# Antibody Fv variants against the Lactobacillaceae vesicular acetylcholine transporter

Target, whose residues carry no prefix: MSESYNKKDILDILSKLYNNLPPQNYANLRDNVLQSADKITKGSNPLPIVNLLINELTDIIIDNVGHDIPSVIETTNISLKRWIKKHNKGLWISDYGSLYGGNIF

Starting Fv, with heavy (H:) and light (L:) chains each numbered sequentially: VH: QVQLVESGAEVKKPGSSVKVSCKASGGSLVDSIISWVRQAPGQGPEWMGGIDTLFDIIKYAPKFQGRVTITADDFAGTVYMELSSLRSEDTAMYYCAKLYIRGNSVTIAVWGKGTTVTVSS VL: QSVLTQPPSVSAAPGQKVTISCSGSSSNIGSGYVSWYQQLPGTAPKLLIYDNSRRPSGIPDRFSGSKSGTSATLGITGLQTGDEADYYCGTYDSSTDRGNVFGGGTKLTVL

Folding the sequences together gives this model.
């Protein structure tokens, strides 16, 4: 299936995340965001990349339950999920527990 | 991080219904995955159902299907659970809980403070 | 009866180690990821371990989790009186209409 994706939408989300992350505490995430943006700019399919970023952000959120983290981490997690919903219409979601089980792609 | 607060404790008669609200302190539950879990005295937690407000998905545990209704008010940022046809065995602590899902990993990251529903004649 | 089986209670002295088991099946622990929750007396449960063995920040490394086959284990070393609580395992279960399932809980007494 050939899907036409608006690169600007996803790159704007990634740029906001990158620019609002403290460089010292989130070096690995910042590097992953730069690599993801580079791949998307060069024509890689954004869907697998977005799913991996959602999982990384989710891990950070769960790891830091009860502690303050940059708000951009949760807001980007939500923005990326909204991007998936908007750009992957007709994705089969058959069950609550399998909603994010990699079947989004 | 966010704290979840259920509405106040309730005492109900058998055969009536209860509707419990869940709010996030200082925020909204819009675009969240919220489960309802109850815990009868001396027992483990029991999942009742959940809602994903981002994807508009609602699921109920088979045990509660037909008696439980989970809704959300996007404007108020609030999630509700209504349990009907109450019986004495529905006496329990009721929690809302914020979930995160990654593949087959389902994690309850935040539990609400809980609220007691007592069913007595 | 709980889908996941835990011992009803365990006890040990301060400074000692305990393990708490959680037995399930191929439709839950065997194919999924286990979380552990701590419920201090009179409080709501809180997340202790997720993804079988990962600790959220602020949970000391004397709490550990592992999974083998259809069973999971919570380990607690250097027991403190403040660890006295109920402990629950939880996971996704593909056979029960893909809902969440929990153990019946284990009461830890520190004497």
């Amino acid at each position: 299936m050939s899907e036409s994706y608006n690169k600007k939408d996803i790159l704007d989300i990634l740029s906001k995340l990158y620019n609002n992350l403290p460089p010292q505490n989130y070096a690995n995430l910042r590097d992953n965001v730069l690599q993801s943006a580079d791949k998307i700019t060069k024509g890689s399919n954004p869907l697998p990349i977005v799913n991996l970023l959602i999982n990384e952000l989710t891990d950070i959120i769960i790891d830091n339950v009860g502690h303050d983290i940059p708000s951009v981490i949760e807001t980007t997690n939500i923005s990326l999920k909204r991007w998936i919903k908007k750009h992957n219409k007709g994705l089969w979601i058959s069950d609550y527990g399998s909603l994010y089980g990699g079947n989004i792609f | 991080q966010v704290q979840l607060v259920e509405s106040g404790a309730e005492v109900k008669k058998p055969g009536s219904s209860v509707k419990v609200s869940c709010k996030a302190s200082g925020g909204s539950l819009v675009d969240s995955i919220i489960s309802w879990v109850r815990q009868a005295p001396g027992q483990g937690p029991e999942w009742m159902g959940g809602i994903d407000t981002l994807f508009d998905i609602i699921k109920y545990a088979p045990k509660f299907q037909g008696r439980v209704t989970i809704t959300a008010d996007d404007f108020a940022g609030t999630v509700y659970m209504e349990l009907s046809s109450l019986r004495s065995e529905d006496t329990a602590m009721y929690y809302c809980a914020k979930l995160y899902i990654r593949g087959n990993s389902v994690t309850i990251a935040v539990w609400g403070k809980g609220t007691t529903v007592t069913v007595s004649s | 009866q709980s889908v996941l089986t835990q011992p009803p209670s365990v006890s040990a002295a301060p400074g000692q180690k305990v393990t708490i088991s959680c037995s399930g099946s191929s439709s839950n622990i065997g194919s999924g990821y286990v979380s552990w929750y701590q419920q201090l007396p009179g409080t709501a449960p809180k997340l202790l371990i997720y993804d079988n063995s990962r600790r959220p920040s602020g949970i000391p490394d004397r709490f550990s989790g592992s999974k083998s086959g259809t069973s999971a284990t919570l380990g607690i070393t250097g027991l403190q009186t403040g660890d006295e609580a109920d402990y629950y395992c939880g996971t996704y279960d593909s056979s029960t209409d893909r809902g969440n399932v929990f153990g019946g809980g284990t009461k830890l007494t520190v004497l």

All structures and binding outcomes here are computed rather than measured.

## 1. H:Leu54Pro/L:Tyr50Ser

H:Leu54 in CDR-H2 rests against target Lys81 and Arg82, while framework L:Tyr50 contacts Ile62 and hydrogen-bonds to Asp63. Predicted binding under these mutations is impaired. Proline keeps only a backbone hydrogen bond to Lys85, and serine just grazes Ile62. Both are probably too short to cover these helical surfaces.

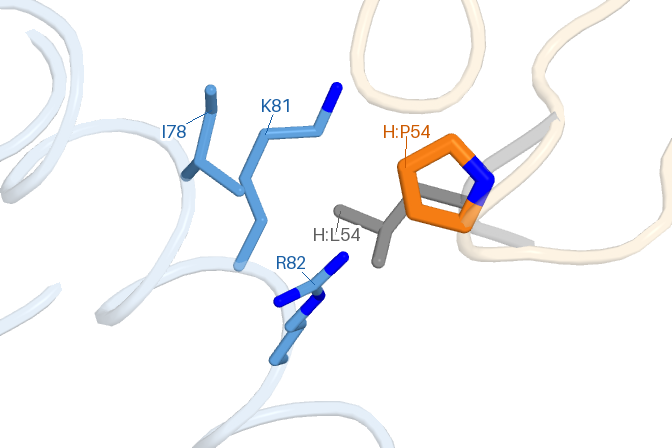
H:Leu54Pro near Ile78, Lys81 and Arg82, with the old side chain gray, the new orange and target residues blue. In every panel, a dashed line is a polar contact in that particular model; the description keeps to bonds found in a majority of the models.

## 2. H:Phe55Glu/H:Val106Ala

H:Phe55 lies against target Lys85 and Tyr100; H:Val106 in CDR-H3 has no stable partner. The prediction for this pair is that binding holds. Glutamate retains only Tyr100, alanine meets Ile104, and L:Asn100 bonds to the Phe105 backbone, perhaps offsetting the lost ring. The starting Fv remains the working design.

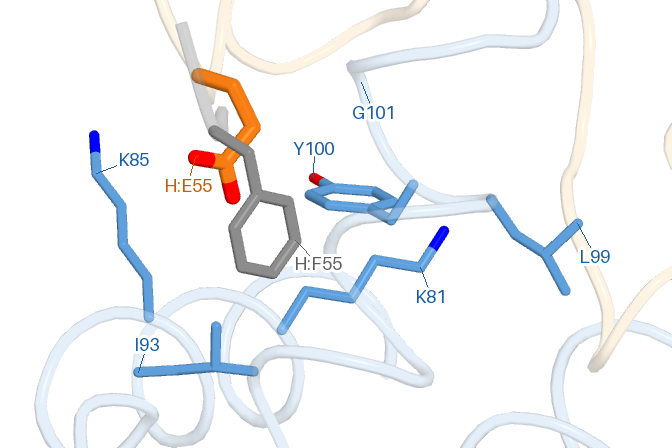
H:Phe55Glu near Lys85 and Tyr100.

## 3. H:Ile101Val/L:Tyr50Lys

H:Ile101 in CDR-H3 touches target Tyr100, and L:Tyr50 spans Ile62 and Asp63. With this pair, the binder is expected to bind less tightly. Valine only brushes the target, while lysine keeps Ile62 and trades Asp63 for a salt bridge to Asp59. That charge pair apparently cannot replace the lost packing and hydrogen bonding.

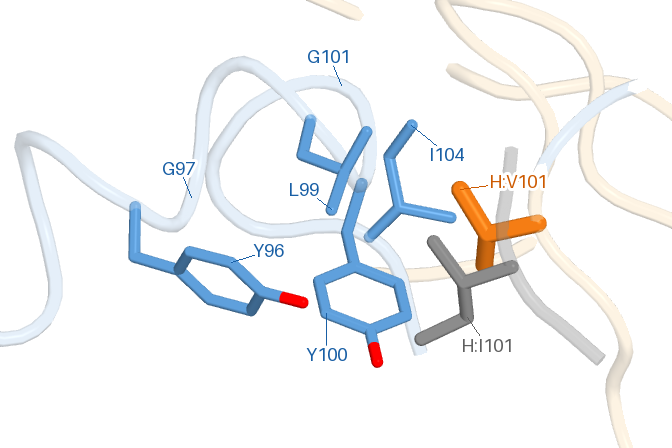
H:Ile101Val near Tyr96, Tyr100 and Ile104.

## 4. H:Phe55Glu/H:Lys59Ile

In CDR-H2, H:Phe55 contacts Lys85 and Tyr100, whereas H:Lys59 touches nothing consistently. Modelled binding is preserved, and the variant is not adopted. Glutamate now lies on Tyr96 and isoleucine reaches Phe105. New hydrophobic contact may balance the missing ring.

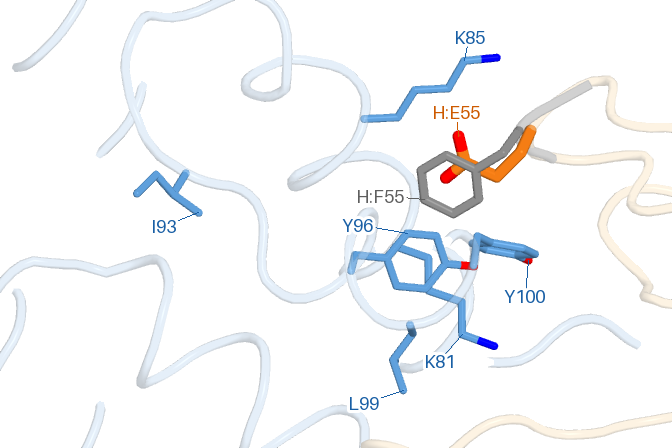
H:Phe55Glu near Lys85, Tyr96 and Tyr100.

## 5. H:Ile57Leu/H:Thr107Ser

H:Ile57 in CDR-H2 has no regular contact, and H:Thr107 in CDR-H3 sits on Ile62. The computed consequence is that binding worsens sharply. Leucine reaches Tyr96, but serine nearly leaves Ile62 and H:Phe55 loses Tyr100. Threonine's methyl group may matter, though these small changes hardly explain so large a drop.

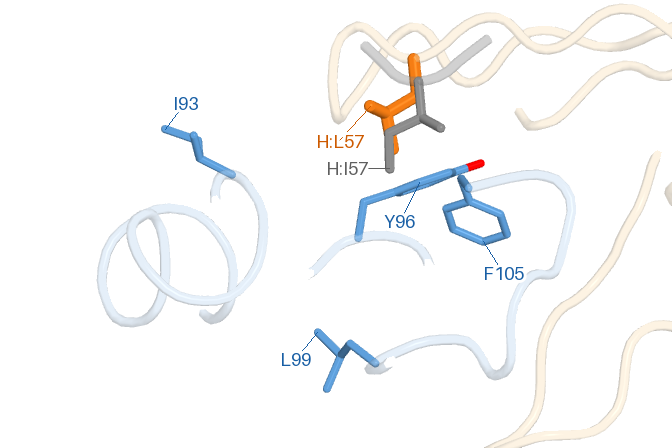
H:Ile57Leu near Tyr96 and Phe105.

## 6. H:Asp31Lys/L:Ser57Pro

H:Asp31 in CDR-H1 touches Ile78 and pairs with Arg82; L:Ser57 in CDR-L2 makes backbone hydrogen bonds with Asp63 and His67. The binder is expected to bind far less tightly. No reliable placement emerges, so explanations are tentative: lysine could repel Arg82, and proline lacks the backbone NH needed to donate a hydrogen bond.

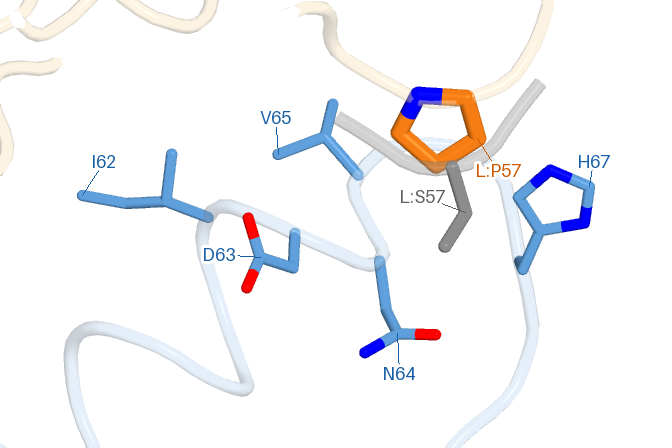
L:Ser57Pro near Asp63 and His67.

## 7. H:Tyr100Ser/L:Tyr50Arg

H:Tyr100 in CDR-H3 covers Thr58, Ile61 and Ile62 and hydrogen-bonds to Glu74; L:Tyr50 also borders Ile62. Predicted binding is severely impaired. Serine keeps only Ile62, and the binder shifts, shedding other contacts even as arginine pairs with Asp59 and Asp63. Charge seems a poor substitute for aromatic rings around this hydrophobic patch.

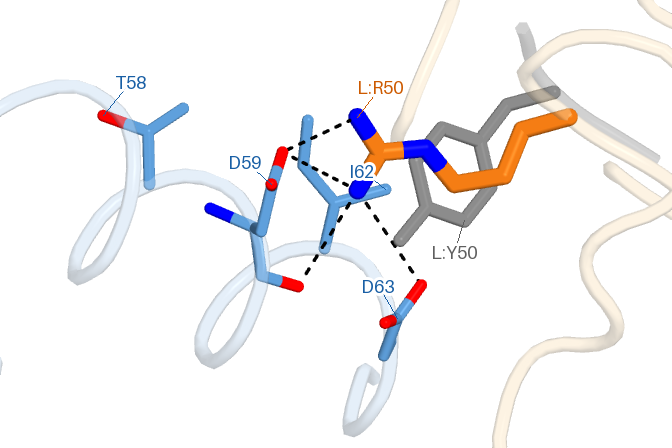
L:Tyr50Arg near Asp59, Ile62 and Asp63.

## 8. H:Ile101Met/H:Thr107Val

These CDR-H3 residues touch target Tyr100 and Ile62, respectively. The prediction is that binding improves, and this becomes the working design. The partners are unchanged, so any gain presumably lies in fit: methionine can flex along an aromatic ring, and valine replaces a hydroxyl with a methyl beside nonpolar Ile62.

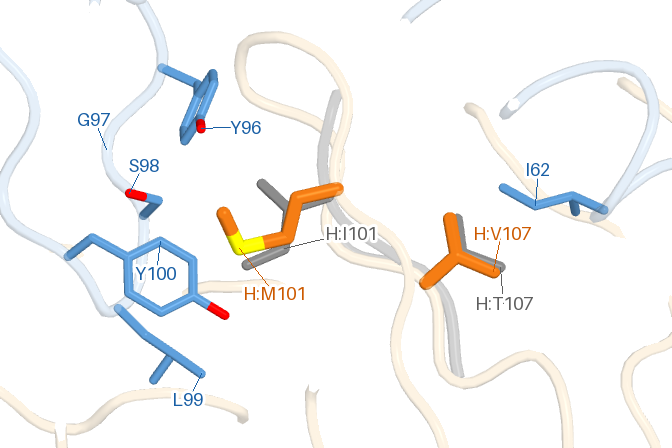
H:Ile101Met/H:Thr107Val near Tyr100 and Ile62.

## 9. L:Tyr50Ala/L:Ser57Asp

L:Tyr50 engages Asp63 through its side chain, and L:Ser57 does so through its backbone. The variant is expected to bind less tightly. Aspartate preserves the backbone bonds, but alanine loses Asp63 and scarcely reaches Ile62. The missing ring is a likely cause, although added negative charge beside Asp63 could contribute.

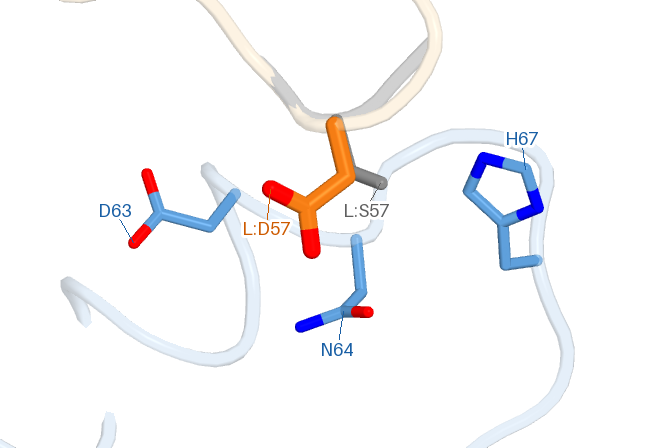
L:Ser57Asp near Asp63, Asn64 and His67.

## 10. H:Gly103Arg/L:Asn100Gln

Neither H:Gly103 in CDR-H3 nor L:Asn100 in CDR-L3 has a lasting target contact. Modelled binding is improved, and both mutations are carried forward. Arginine lies against Asn55 and pairs with Asp59, while glutamine contacts Phe105 and bonds to its backbone. L:Asp51 also no longer sits close to the like-charged Asp59. Any of these changes could help.

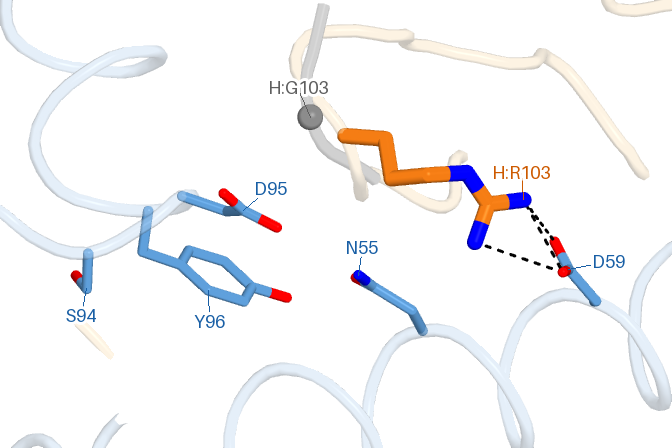
H:Gly103Arg near Asn55 and Asp59.

## 11. L:Arg54Thr/L:Tyr92Glu

L:Arg54 in CDR-L2 forms salt bridges with Asp59 and Asp63; L:Tyr92 in CDR-L3 touches Asn103 and bonds to the Gly102 backbone. The computed result is that binding worsens. Threonine has no steady partner and glutamate merely skims Ile104, probably weakening the hold on both the acidic helix and the target's tail.

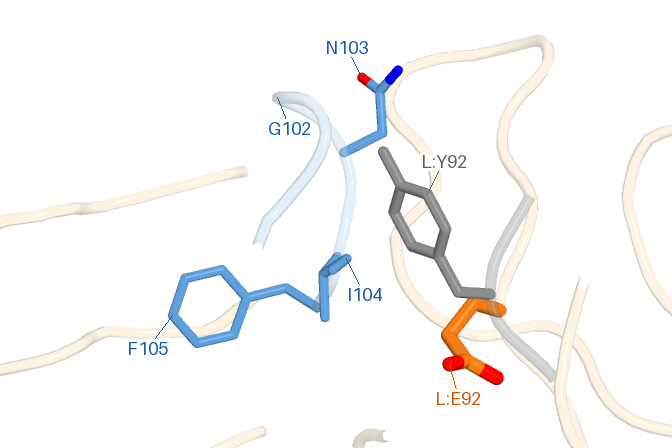
L:Tyr92Glu near Gly102, Asn103 and Ile104.

## 12. H:Arg102Asp/L:Pro56Asn

H:Arg102 in CDR-H3 runs along Asn55, Thr58 and Ile62 and pairs with Asp59; L:Pro56 in CDR-L2 touches Asp63 and Val65. The binder is expected to bind much less tightly. Aspartate loses that packing and faces Asp59, while asparagine makes only glancing contact. Turning attraction into repulsion is probably the larger cost.

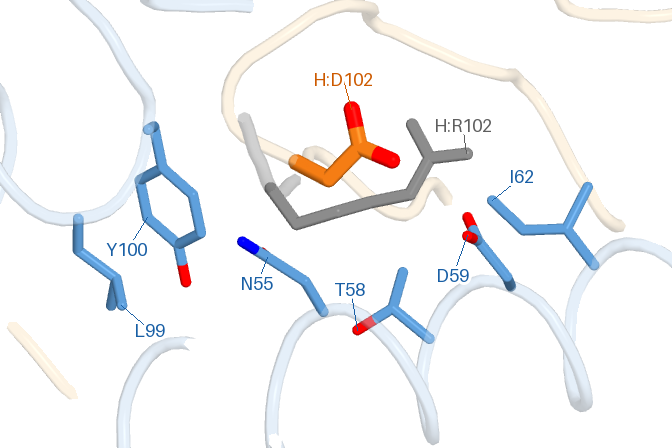
H:Arg102Asp near Asn55, Thr58, Asp59 and Ile62.

## 13. H:Gly50Met/L:Pro56Val

H:Gly50 in CDR-H2 grazes Phe105, and L:Pro56 rests on Asp63 and Val65. Predicted binding is preserved, and the working design stays. Methionine reaches target Tyr96 and Tyr100, and H:Val110 meets Val65, possibly compensating for the looser fit of L:Val56.

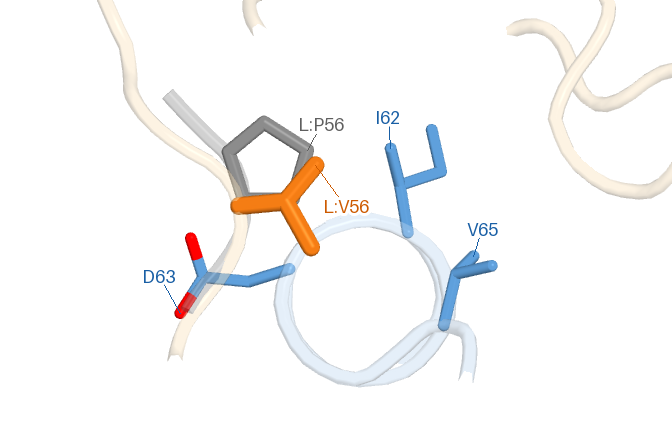
L:Pro56Val near Ile62, Asp63 and Val65.

## 14. H:Met101Ile/L:Gln100Pro

H:Met101 now contacts target Tyr96, Leu99 and Tyr100, while L:Gln100 holds Phe105. In the model, binding holds, and the variant is set aside. Isoleucine keeps only Tyr100, proline disengages, and the binder shifts, losing its bonds to Glu74 and the Arg82 salt bridge. Modest gains at Ile78 and Lys81 do not clearly explain the even result.

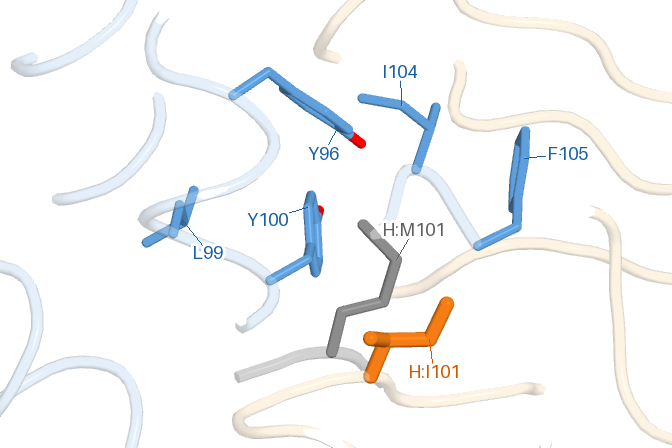
H:Met101Ile near Tyr96, Leu99 and Tyr100.

## 15. H:Thr53Pro/H:Asn104Gly

H:Thr53 in CDR-H2 has no stable contact, and H:Asn104 in CDR-H3 brushes Asp95 and Ser98. With this pair, the binder is expected to bind more tightly, making it the working design. Glycine forms backbone hydrogen bonds with target Tyr100 and Asn103, perhaps because the loop can approach more closely. Proline makes no steady contact but may shape CDR-H2, where H:Asp52 now bonds to Tyr96, H:Phe55 reaches Leu91 and H:Lys59 bonds to the Ile104 backbone.

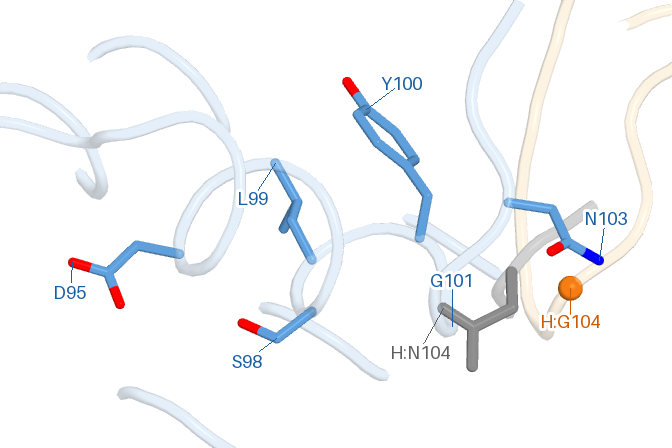
H:Asn104Gly near Tyr100 and Asn103.

## 16. H:Asp31Ala/L:Ser57Arg

H:Asp31 still contacts Ile78 and Arg82, and L:Ser57 still bonds to Asp63 and His67. Computed binding is preserved, so the working design is unchanged. Alanine keeps Ile78 without the salt bridge. Arginine retains the backbone bonds and adds a hydrogen bond to Asn64, which may make up the difference.

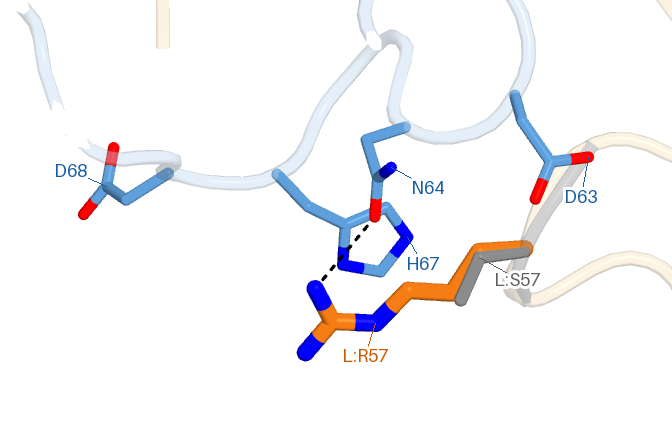
L:Ser57Arg near Asp63, Asn64 and His67.

## 17. H:Gly50Arg/H:Asp52Gln

In CDR-H2, H:Gly50 lightly touches Phe105, while H:Asp52 contacts it and hydrogen-bonds to Tyr96. The prediction is that binding worsens greatly. Both new residues engage Asp95, the binder shifts, and H:Ile33 and H:Trp47 lose Phe105. Longer polar side chains seem to disrupt the seat for that ring.

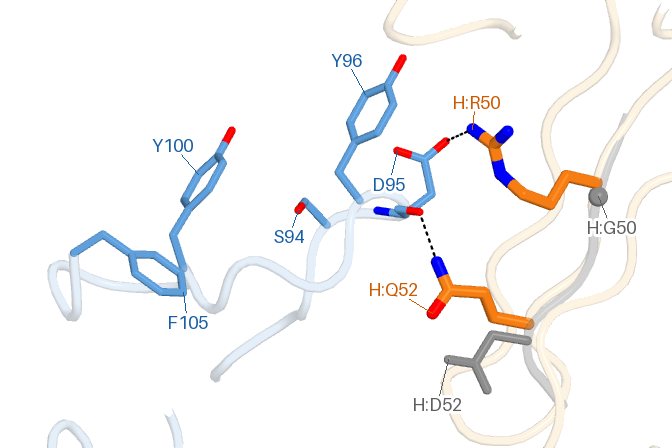
H:Gly50Arg/H:Asp52Gln near Asp95, Tyr96 and Phe105.

## The final design and what the target wants

Variant 15 is the best overall, with a confidently modelled interface and predicted binding far better than at the start. It carries H:Thr53Pro/H:Ile101Met/H:Gly103Arg/H:Asn104Gly/H:Thr107Val/L:Asn100Gln.

Final sequences: VH: QVQLVESGAEVKKPGSSVKVSCKASGGSLVDSIISWVRQAPGQGPEWMGGIDPLFDIIKYAPKFQGRVTITADDFAGTVYMELSSLRSEDTAMYYCAKLYMRRGSVVIAVWGKGTTVTVSS VL: QSVLTQPPSVSAAPGQKVTISCSGSSSNIGSGYVSWYQQLPGTAPKLLIYDNSRRPSGIPDRFSGSKSGTSATLGITGLQTGDEADYYCGTYDSSTDRGQVFGGGTKLTVL

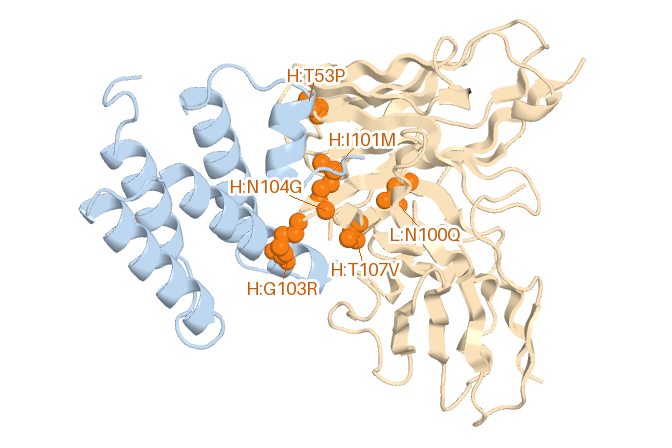
The final complex, with the target pale blue, the binder pale orange and mutated side chains as orange spheres.

Because mutations came in pairs, preferences at single positions are inferences. The predictions favor aromatic and nonpolar cover around target Ile62, from H:Tyr100, L:Tyr50 and H:Val107, with the tyrosines also bonding to Glu74 and Asp63. Every variant replacing L:Tyr50 fares worse. The neighboring acidic surface suits positive side chains: H:Arg102 and H:Arg103 at Asp59, and H:Lys98 at Glu74.

At target Lys81, Arg82 and Lys85, the models favor packing from H:Leu54, flanked by acidic H:Asp31 and H:Asp56, although the Arg82 salt bridge appears replaceable. The tail from Tyr96 to Phe105 suits hydrophobic neighbors such as H:Ile33, H:Trp47, H:Met101 and L:Tyr92, a short hydrogen-bonding H:Asp52, and close backbone contact from H:Gly104. H:Phe55 and H:Met101 can be exchanged in some pairings, and L:Ser57, which binds through its backbone, accepts arginine in one.

The predictions argue against shrinking the side chains around Ile62, placing like charges beside Asp59 or Arg82, putting proline at L:57, and accepting new salt bridges at the expense of established packing.